# Redesigning a nanobody against an ABM domain protein

The target was an ABM domain-containing protein from Pseudomonadota, possibly a single domain of a longer chain. Its binding site combined a helical surface with a neighbouring stretch of strand.

Target sequence: MVIEITNYYALPGSADAVLAQRRHASDIRVQLGLPPGRIFRKLEGDGPDVRWECTFESRAELERDLVARGQSEEFAQARKDMHRLLERFERHIQEAVGHLP

Starting nanobody (VHH) sequence: EVQLVESGGGLVQAGGSLRLFCAASGFNSRDYILAWLRQAPGKRREWVAYIFYAGTTAYADSVRDRFTISRDNAKNTVSLQMNSLKPEDTAIYFCAAIHILDDFNLDDDDDYQHWGQGTQVTVSS

Residues are numbered sequentially along each chain, without an antibody numbering scheme. Initially, the binder's CDR2 loop lay against the target's helical residues from Arg59 to Val67, while CDR3 reached target Arg79, His83 and the strand from Phe89 to Ile93. All structures and outcomes were computed, and none was measured by experiment. Each trial modified the best design so far, called the current lead, and was compared with it.

## Trial 1. Position 52

With asparagine in place of Phe52 in CDR2, the binder's predicted engagement with the target faded sharply. The phenyl ring had rested against target Glu63, Leu66 and Val67, whereas the variant could not be placed reliably. A polar amide probably suited this largely nonpolar patch poorly. The starting design remained the current lead.

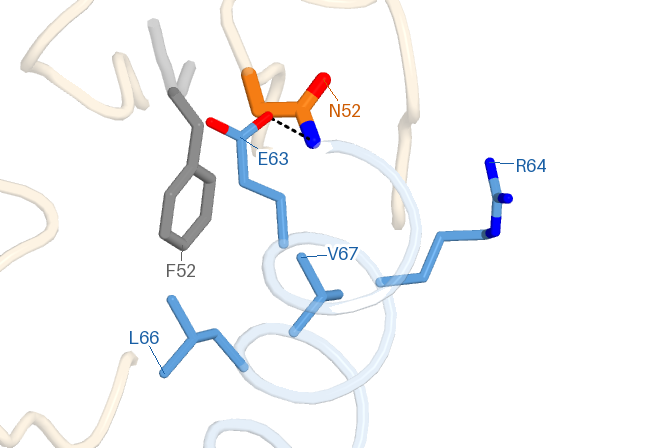
Asparagine (orange) in place of Phe52 (gray), with target Glu63, Arg64, Leu66 and Val67 (blue). Each close-up shows one of several predicted models, with close polar atoms joined by dashes; only those that persist from model to model count as bonds in the text.

## Trial 2. Position 107

With tyrosine in place of Asp107 in CDR3, the complex was predicted to form about as readily. Aspartate had only grazed target Gly70 and Gln71, while tyrosine lay against Gln71 and hydrogen-bonded to it. The added contact brought no clear benefit, and the change was dropped.

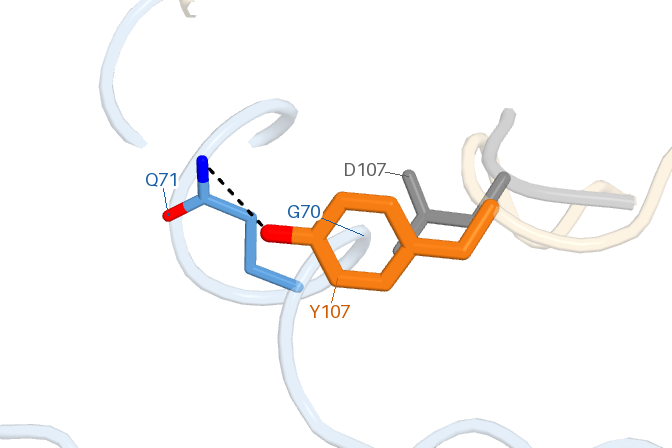
Tyrosine in place of Asp107, with target Gly70 and Gln71.

## Trial 3. Position 52

If aspartate were put in place of Phe52, binding was expected to be severely compromised. No dependable arrangement of the complex emerged. The ring's packing was gone, and a carboxylate here would presumably be costly to bury beside target Leu66 and Val67, as well as repelled by target Glu63. Phenylalanine stayed.

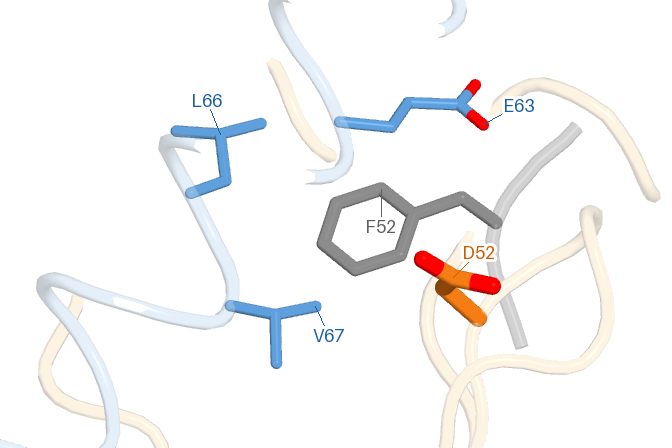
Aspartate in place of Phe52, with target Glu63, Leu66 and Val67.

## Trial 4. Position 56

With valine in place of Thr56 in CDR2, predicted engagement intensified. Threonine had hydrogen-bonded to target Glu63 and packed against Glu63 and Arg64. Valine, similar in shape but with a methyl for the hydroxyl, gave up the hydrogen bonding, kept the packing and also reached target Ala60. Nonpolar contact was apparently worth more here, since even charged side chains offer hydrocarbon stems to pack against. This variant became the current lead.

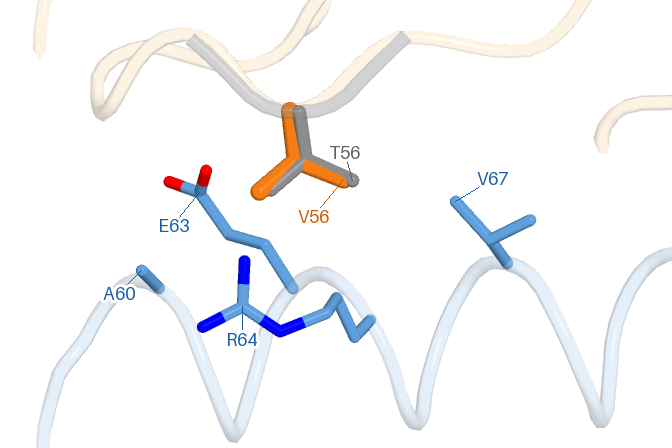
Valine in place of Thr56, with target Ala60, Glu63, Arg64 and Val67.

## Trial 5. Position 106

With phenylalanine in place of Leu106 in CDR3, the complex was predicted to form more readily. Leucine had made no lasting contact, but the ring settled against target Gly70. Glycine lacks a side chain and leaves an open patch on a helix, which a flat ring may cover well. The change was carried forward with Val56.

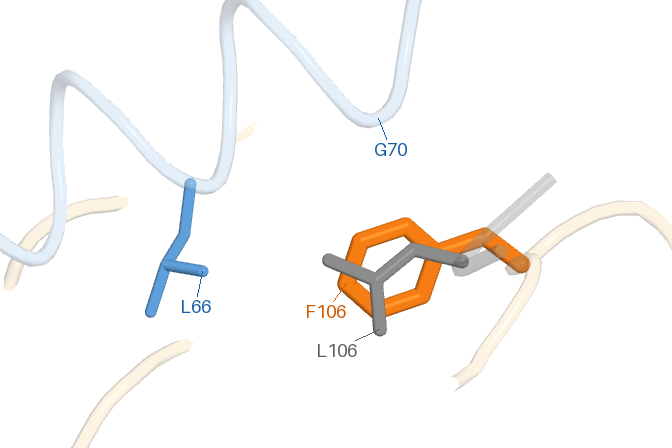
Phenylalanine in place of Leu106, with target Leu66 and Gly70.

## Trial 6. Position 101

If phenylalanine were put in place of Leu101 in CDR3, binding was expected to be essentially untouched. Both side chains lay along target Arg91, His92 and Ile93, and binder Ile100 gained a backbone hydrogen bond to that arginine. The strand seemed to accept either hydrophobic residue. The current lead kept leucine.

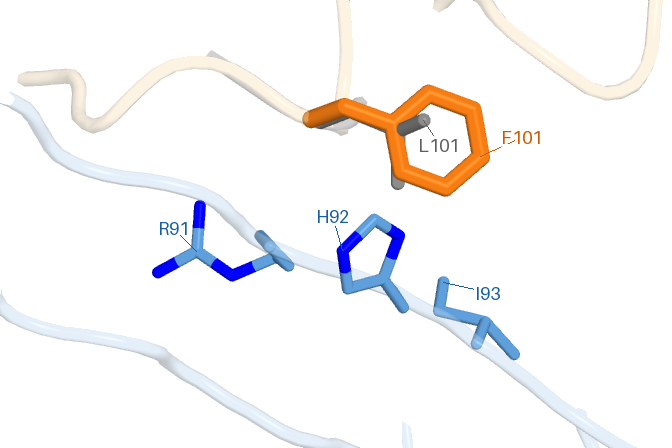
Phenylalanine in place of Leu101, with target Arg91, His92 and Ile93.

## Trial 7. Position 100

With glutamine in place of Ile100 in CDR3, predicted engagement faded. Isoleucine had packed against target Leu66 and Ile93. Glutamine instead hydrogen-bonded to target Arg59, and binder Ala54 lost contact with target Ala60. The new bond probably did not repay the lost hydrophobic packing, and the change was discarded.

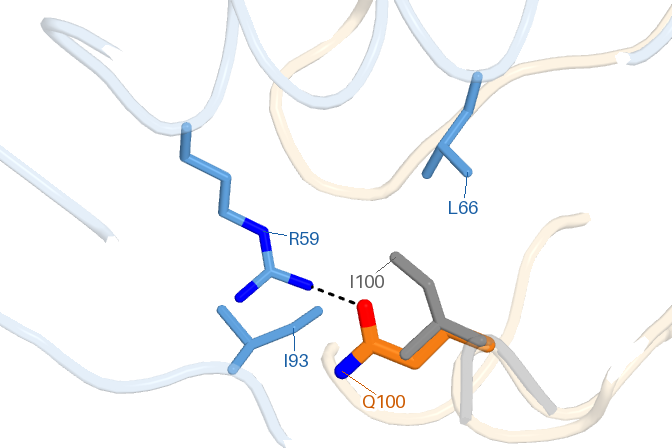
Glutamine in place of Ile100, with target Arg59, Leu66 and Ile93.

## Trial 8. Position 99

With asparagine in place of His99 in CDR3, the complex was predicted to form about as readily. Neither residue made steady contact with the target. Nearby, binder Ile100 gained a backbone hydrogen bond to target Arg91, while binder Leu101 parted from target His92. Histidine was retained.

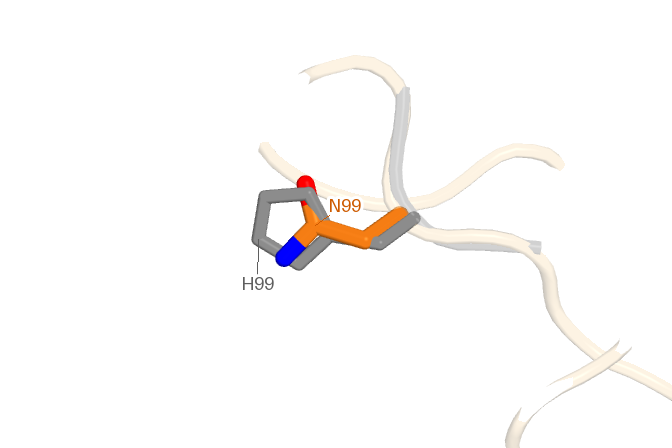
Asparagine in place of His99, with no target residue near enough to be drawn.

## Trial 9. Position 30

If glutamate were put in place of Arg30 in CDR1, binding was expected to be largely unaffected. The change removed a positive charge close to target Arg59 and preserved the backbone hydrogen bond to it, but no salt bridge appeared. The repulsion may have been mild, as is common for charges screened by water. The current lead was unchanged.

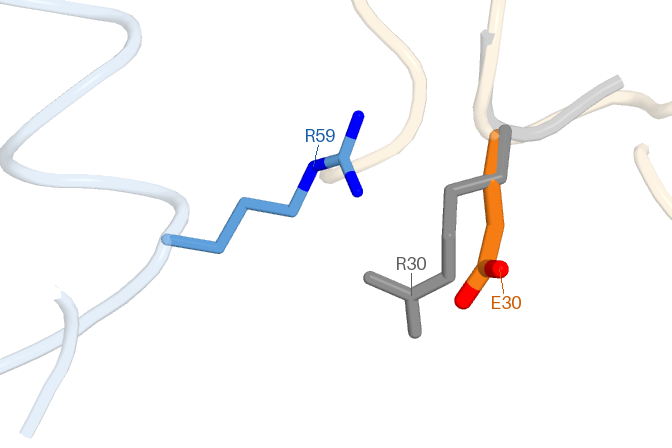
Glutamate in place of Arg30, with target Arg59.

## Trial 10. Positions 58, 99 and 101

With glycine in place of Ala58, asparagine in place of His99 and phenylalanine in place of Leu101, predicted engagement faded. Gly58 lost alanine's glancing contact with target Val67 and Gln71, Asn99 stayed off the interface, and Phe101 preserved the strand packing. Elsewhere, binder Tyr50 met target Val67 and hydrogen-bonded to Gln71, and binder Phe104 met target Leu66. These contacts did not explain the decline, and the combination was set aside.

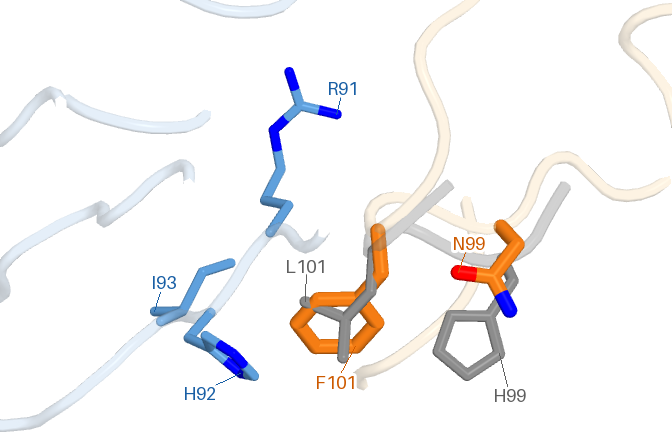
Phenylalanine in place of Leu101 and asparagine in place of His99, with target Arg91, His92 and Ile93.

## Trial 11. Position 52

With arginine in place of Phe52, the complex was predicted to form far less readily, and its geometry was uncertain. Arginine might in principle have paired with target Glu63, but its long, charged side chain probably fitted badly where the ring had met target Leu66 and Val67. The change was rejected.

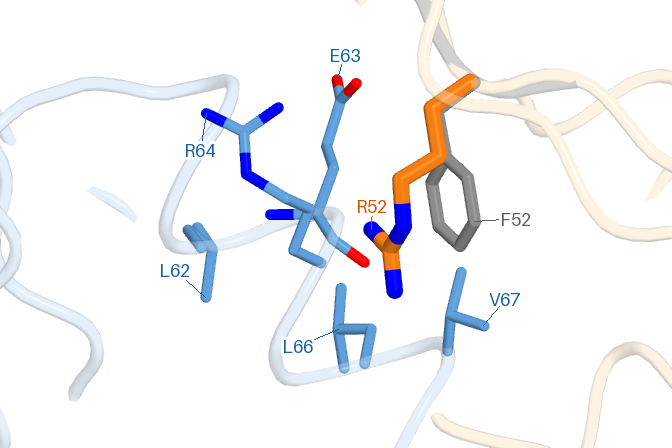
Arginine in place of Phe52, laid onto the earlier design's pose, with target Leu62, Glu63, Arg64, Leu66 and Val67.

## Trial 12. Positions 52, 58 and 101

If alanine were put in place of Phe52, glycine in place of Ala58 and phenylalanine in place of Leu101, binding was expected to improve. Ala52 touched only target Glu63, and Gly58 made no steady contact. Phe101 kept the strand packing and added a backbone hydrogen bond to target Arg91, although binder Ile100 no longer packed against target Ile93.

Target Val67 and Leu66, formerly covered by the ring at position 52, were met by binder Tyr50 and Phe104 respectively, and Tyr50 hydrogen-bonded to target Gln71. These contacts had also appeared in trial 10, so they alone could not account for the gain. A small nonpolar residue at 52 may have accommodated them better, but the two variants also differed at position 99, and no single change could be credited. All three entered the current lead.

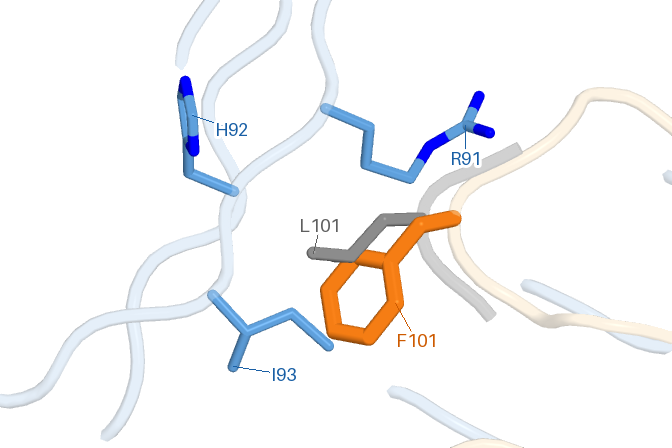
Phenylalanine in place of Leu101, with target Arg91, His92 and Ile93.

## Trial 13. Position 104

With tryptophan in place of Phe104 in CDR3, predicted engagement faded greatly. Tryptophan still covered target Leu66 and Gly70 but lacked the backbone hydrogen bond to target Arg79. Binder Tyr50 and Asn105 lost their respective hydrogen bonds to target Gln71 and Gly70, and binder Phe101 left target His92. The larger ring probably displaced its neighbours. Phenylalanine was kept.

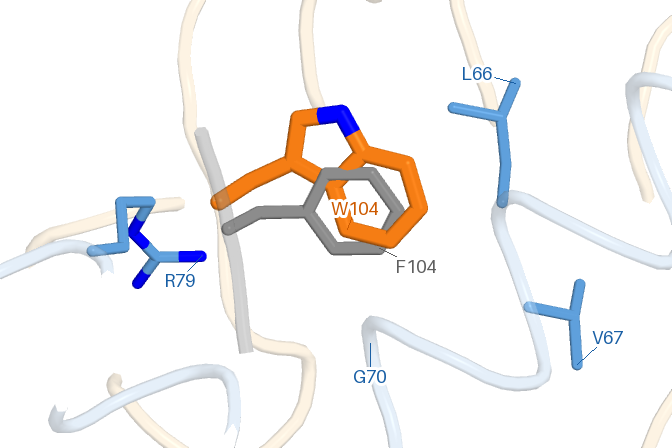
Tryptophan in place of Phe104, with target Leu66, Val67, Gly70 and Arg79.

## Trial 14. Positions 56, 104 and 105

With leucine in place of Val56, glutamine in place of Phe104 and tyrosine in place of Asn105, the complex was predicted to form much less readily. No trustworthy placement was found. Asn105 had hydrogen-bonded to the backbone of target Gly70 and Ser72 and touched Ala76, a role that bulky tyrosine might not fill. Losing the ring at 104 or enlarging residue 56 could also have contributed. None of the changes was kept.

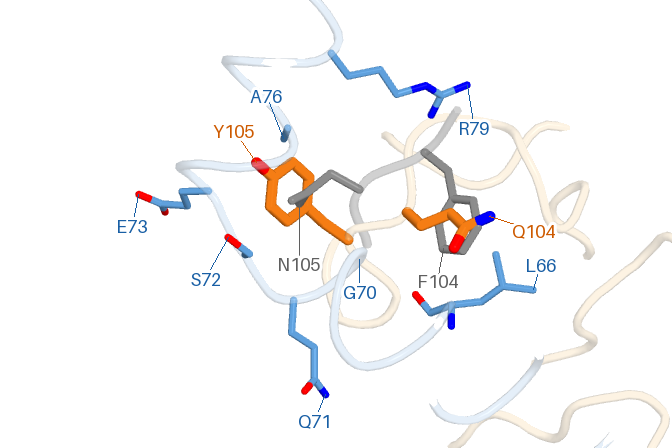
Tyrosine in place of Asn105 and glutamine in place of Phe104, with target residues including Leu66, Gly70, Ser72, Ala76 and Arg79.

## Trial 15. Positions 30, 104 and 106

If aspartate were put in place of Arg30, asparagine in place of Phe104 and lysine in place of Phe106, binding was expected to be badly compromised. The binder had no well-defined position. Its two rings had together covered target Leu66, Val67, Gly70 and Gln71, so their replacement by polar residues was a plausible cause, though the three changes were not separated. The current lead stood.

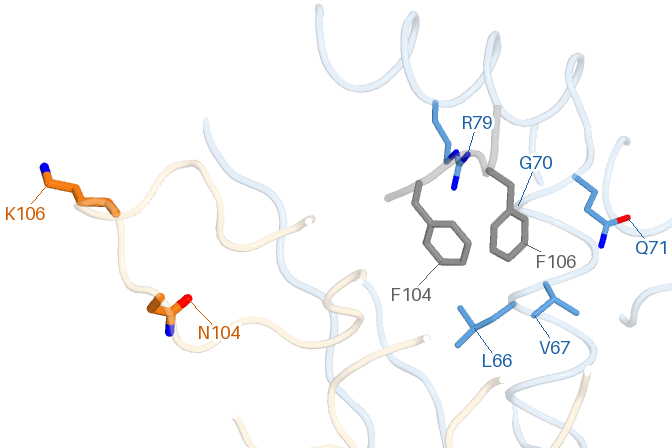
Lysine in place of Phe106 and asparagine in place of Phe104, laid onto the earlier design's pose, with target Leu66, Val67, Gly70, Gln71 and Arg79.

## Trial 16. Position 102

With glutamine in place of Asp102 in CDR3, predicted engagement remained steady. Both residues made a backbone hydrogen bond to target Arg91, which suggested that the side chain's charge mattered little. Aspartate stayed.

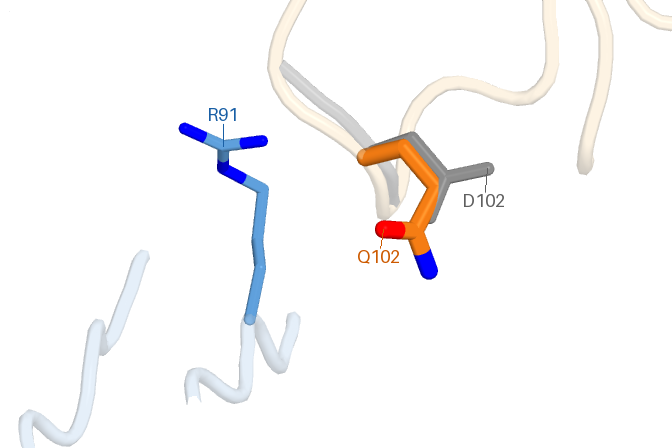
Glutamine in place of Asp102, with target Arg91.

## Trial 17. Position 52

With asparagine in place of Ala52, the complex was predicted to form less readily. Asparagine hydrogen-bonded to target Glu63, against which alanine had simply packed. However, binder Tyr53 lost its backbone bond to that glutamate, Tyr50 its bond to target Gln71, and Ala54 its contact with target Arg59. New packing by binder Trp47 on target Gln71, and by Phe101 on target Arg59 and Leu62, evidently did not compensate. A polar group again seemed to unsettle this region, and alanine was retained.

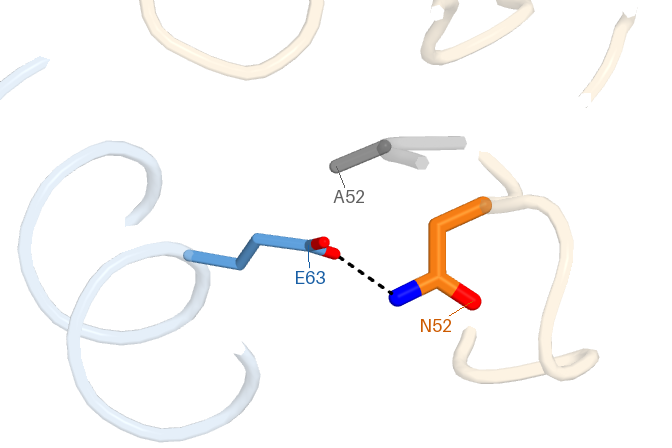
Asparagine in place of Ala52, with target Glu63.

## Trial 18. Positions 34, 101 and 109

If methionine were put in place of Leu34, leucine in place of Phe101 and glutamate in place of Asp109, binding was expected to stay about the same. Positions 34 and 109 made no steady target contact before or after. Leu101 held target Arg91 and Ile93 but not His92. Binder Ile100 regained target Ile93, while binder Asp103 lost target Phe89. The result was consistent with either hydrophobic residue serving at 101, and the changes were not adopted.

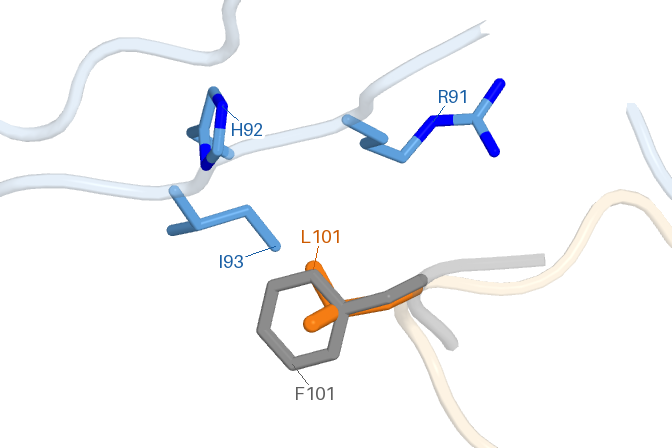
Leucine in place of Phe101, with target Arg91, His92 and Ile93.

## Trial 19. Position 100

With leucine in place of Ile100, predicted engagement faded sharply. Isoleucine had only brushed target Arg59, Leu66, Arg91 and Ile93, whereas leucine packed against Leu66. Further along the loop, Phe101 lost target His92, Asp103 lost target Phe89, and Asn105 exchanged its hydrogen bond to the target's Gly70 backbone for one to Glu73. Isoleucine branches next to the backbone, unlike leucine or glutamine, and may thereby have supported the shape of CDR3. The change was discarded.

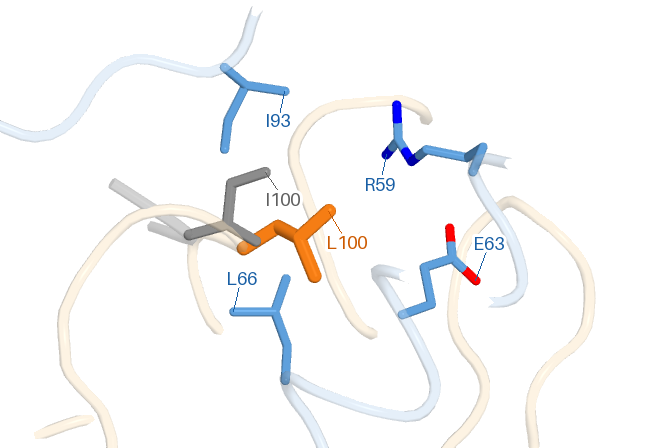
Leucine in place of Ile100, with target Arg59, Glu63, Leu66 and Ile93.

## The final design and what the target wants

The best design was that of trial 12, which differed from the start by Ala52, Val56, Gly58, Phe101 and Phe106. It was predicted to bind far better than the starting nanobody, and its interface was modelled with confidence.

Final sequence: EVQLVESGGGLVQAGGSLRLFCAASGFNSRDYILAWLRQAPGKRREWVAYIAYAGVTGYADSVRDRFTISRDNAKNTVSLQMNSLKPEDTAIYFCAAIHIFDDFNFDDDDDYQHWGQGTQVTVSS

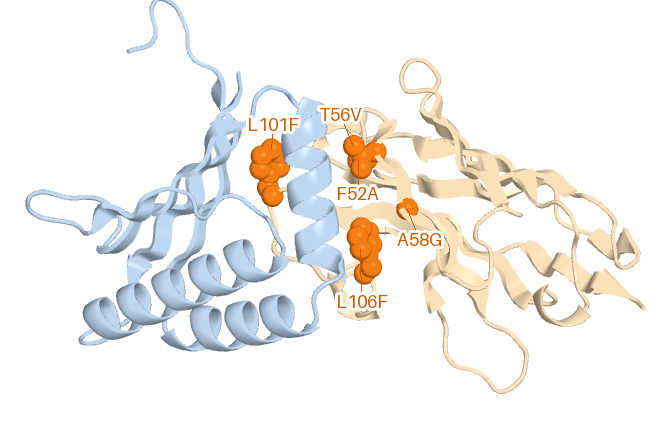
The whole final complex, with the target in pale blue, the binder in pale orange and the side chains that differ from the start as orange spheres.

In CDR2, the predictions favored nonpolar side chains against the target's helical surface: valine at 56 and, in the final combination, alanine at 52, with Tyr50 covering target Val67 and Gln71. In CDR3, they favored isoleucine at 100, leucine or phenylalanine at 101 along the strand, and phenylalanines at 104 and 106 around target Gly70. Polar contacts accompanied this packing. Binder Asp103 formed a salt bridge with target Arg91 and a hydrogen bond with His83, and binder Asn105 bonded to the target's backbone, although neither was varied alone.

The changes tried singly at binder positions 30, 99, 102 and 107 made little predicted difference. The predictions argued against polar or charged residues at 52, glutamine or even leucine at 100, tryptophan at 104, and combinations that replaced the rings at 104 and 106 with polar side chains.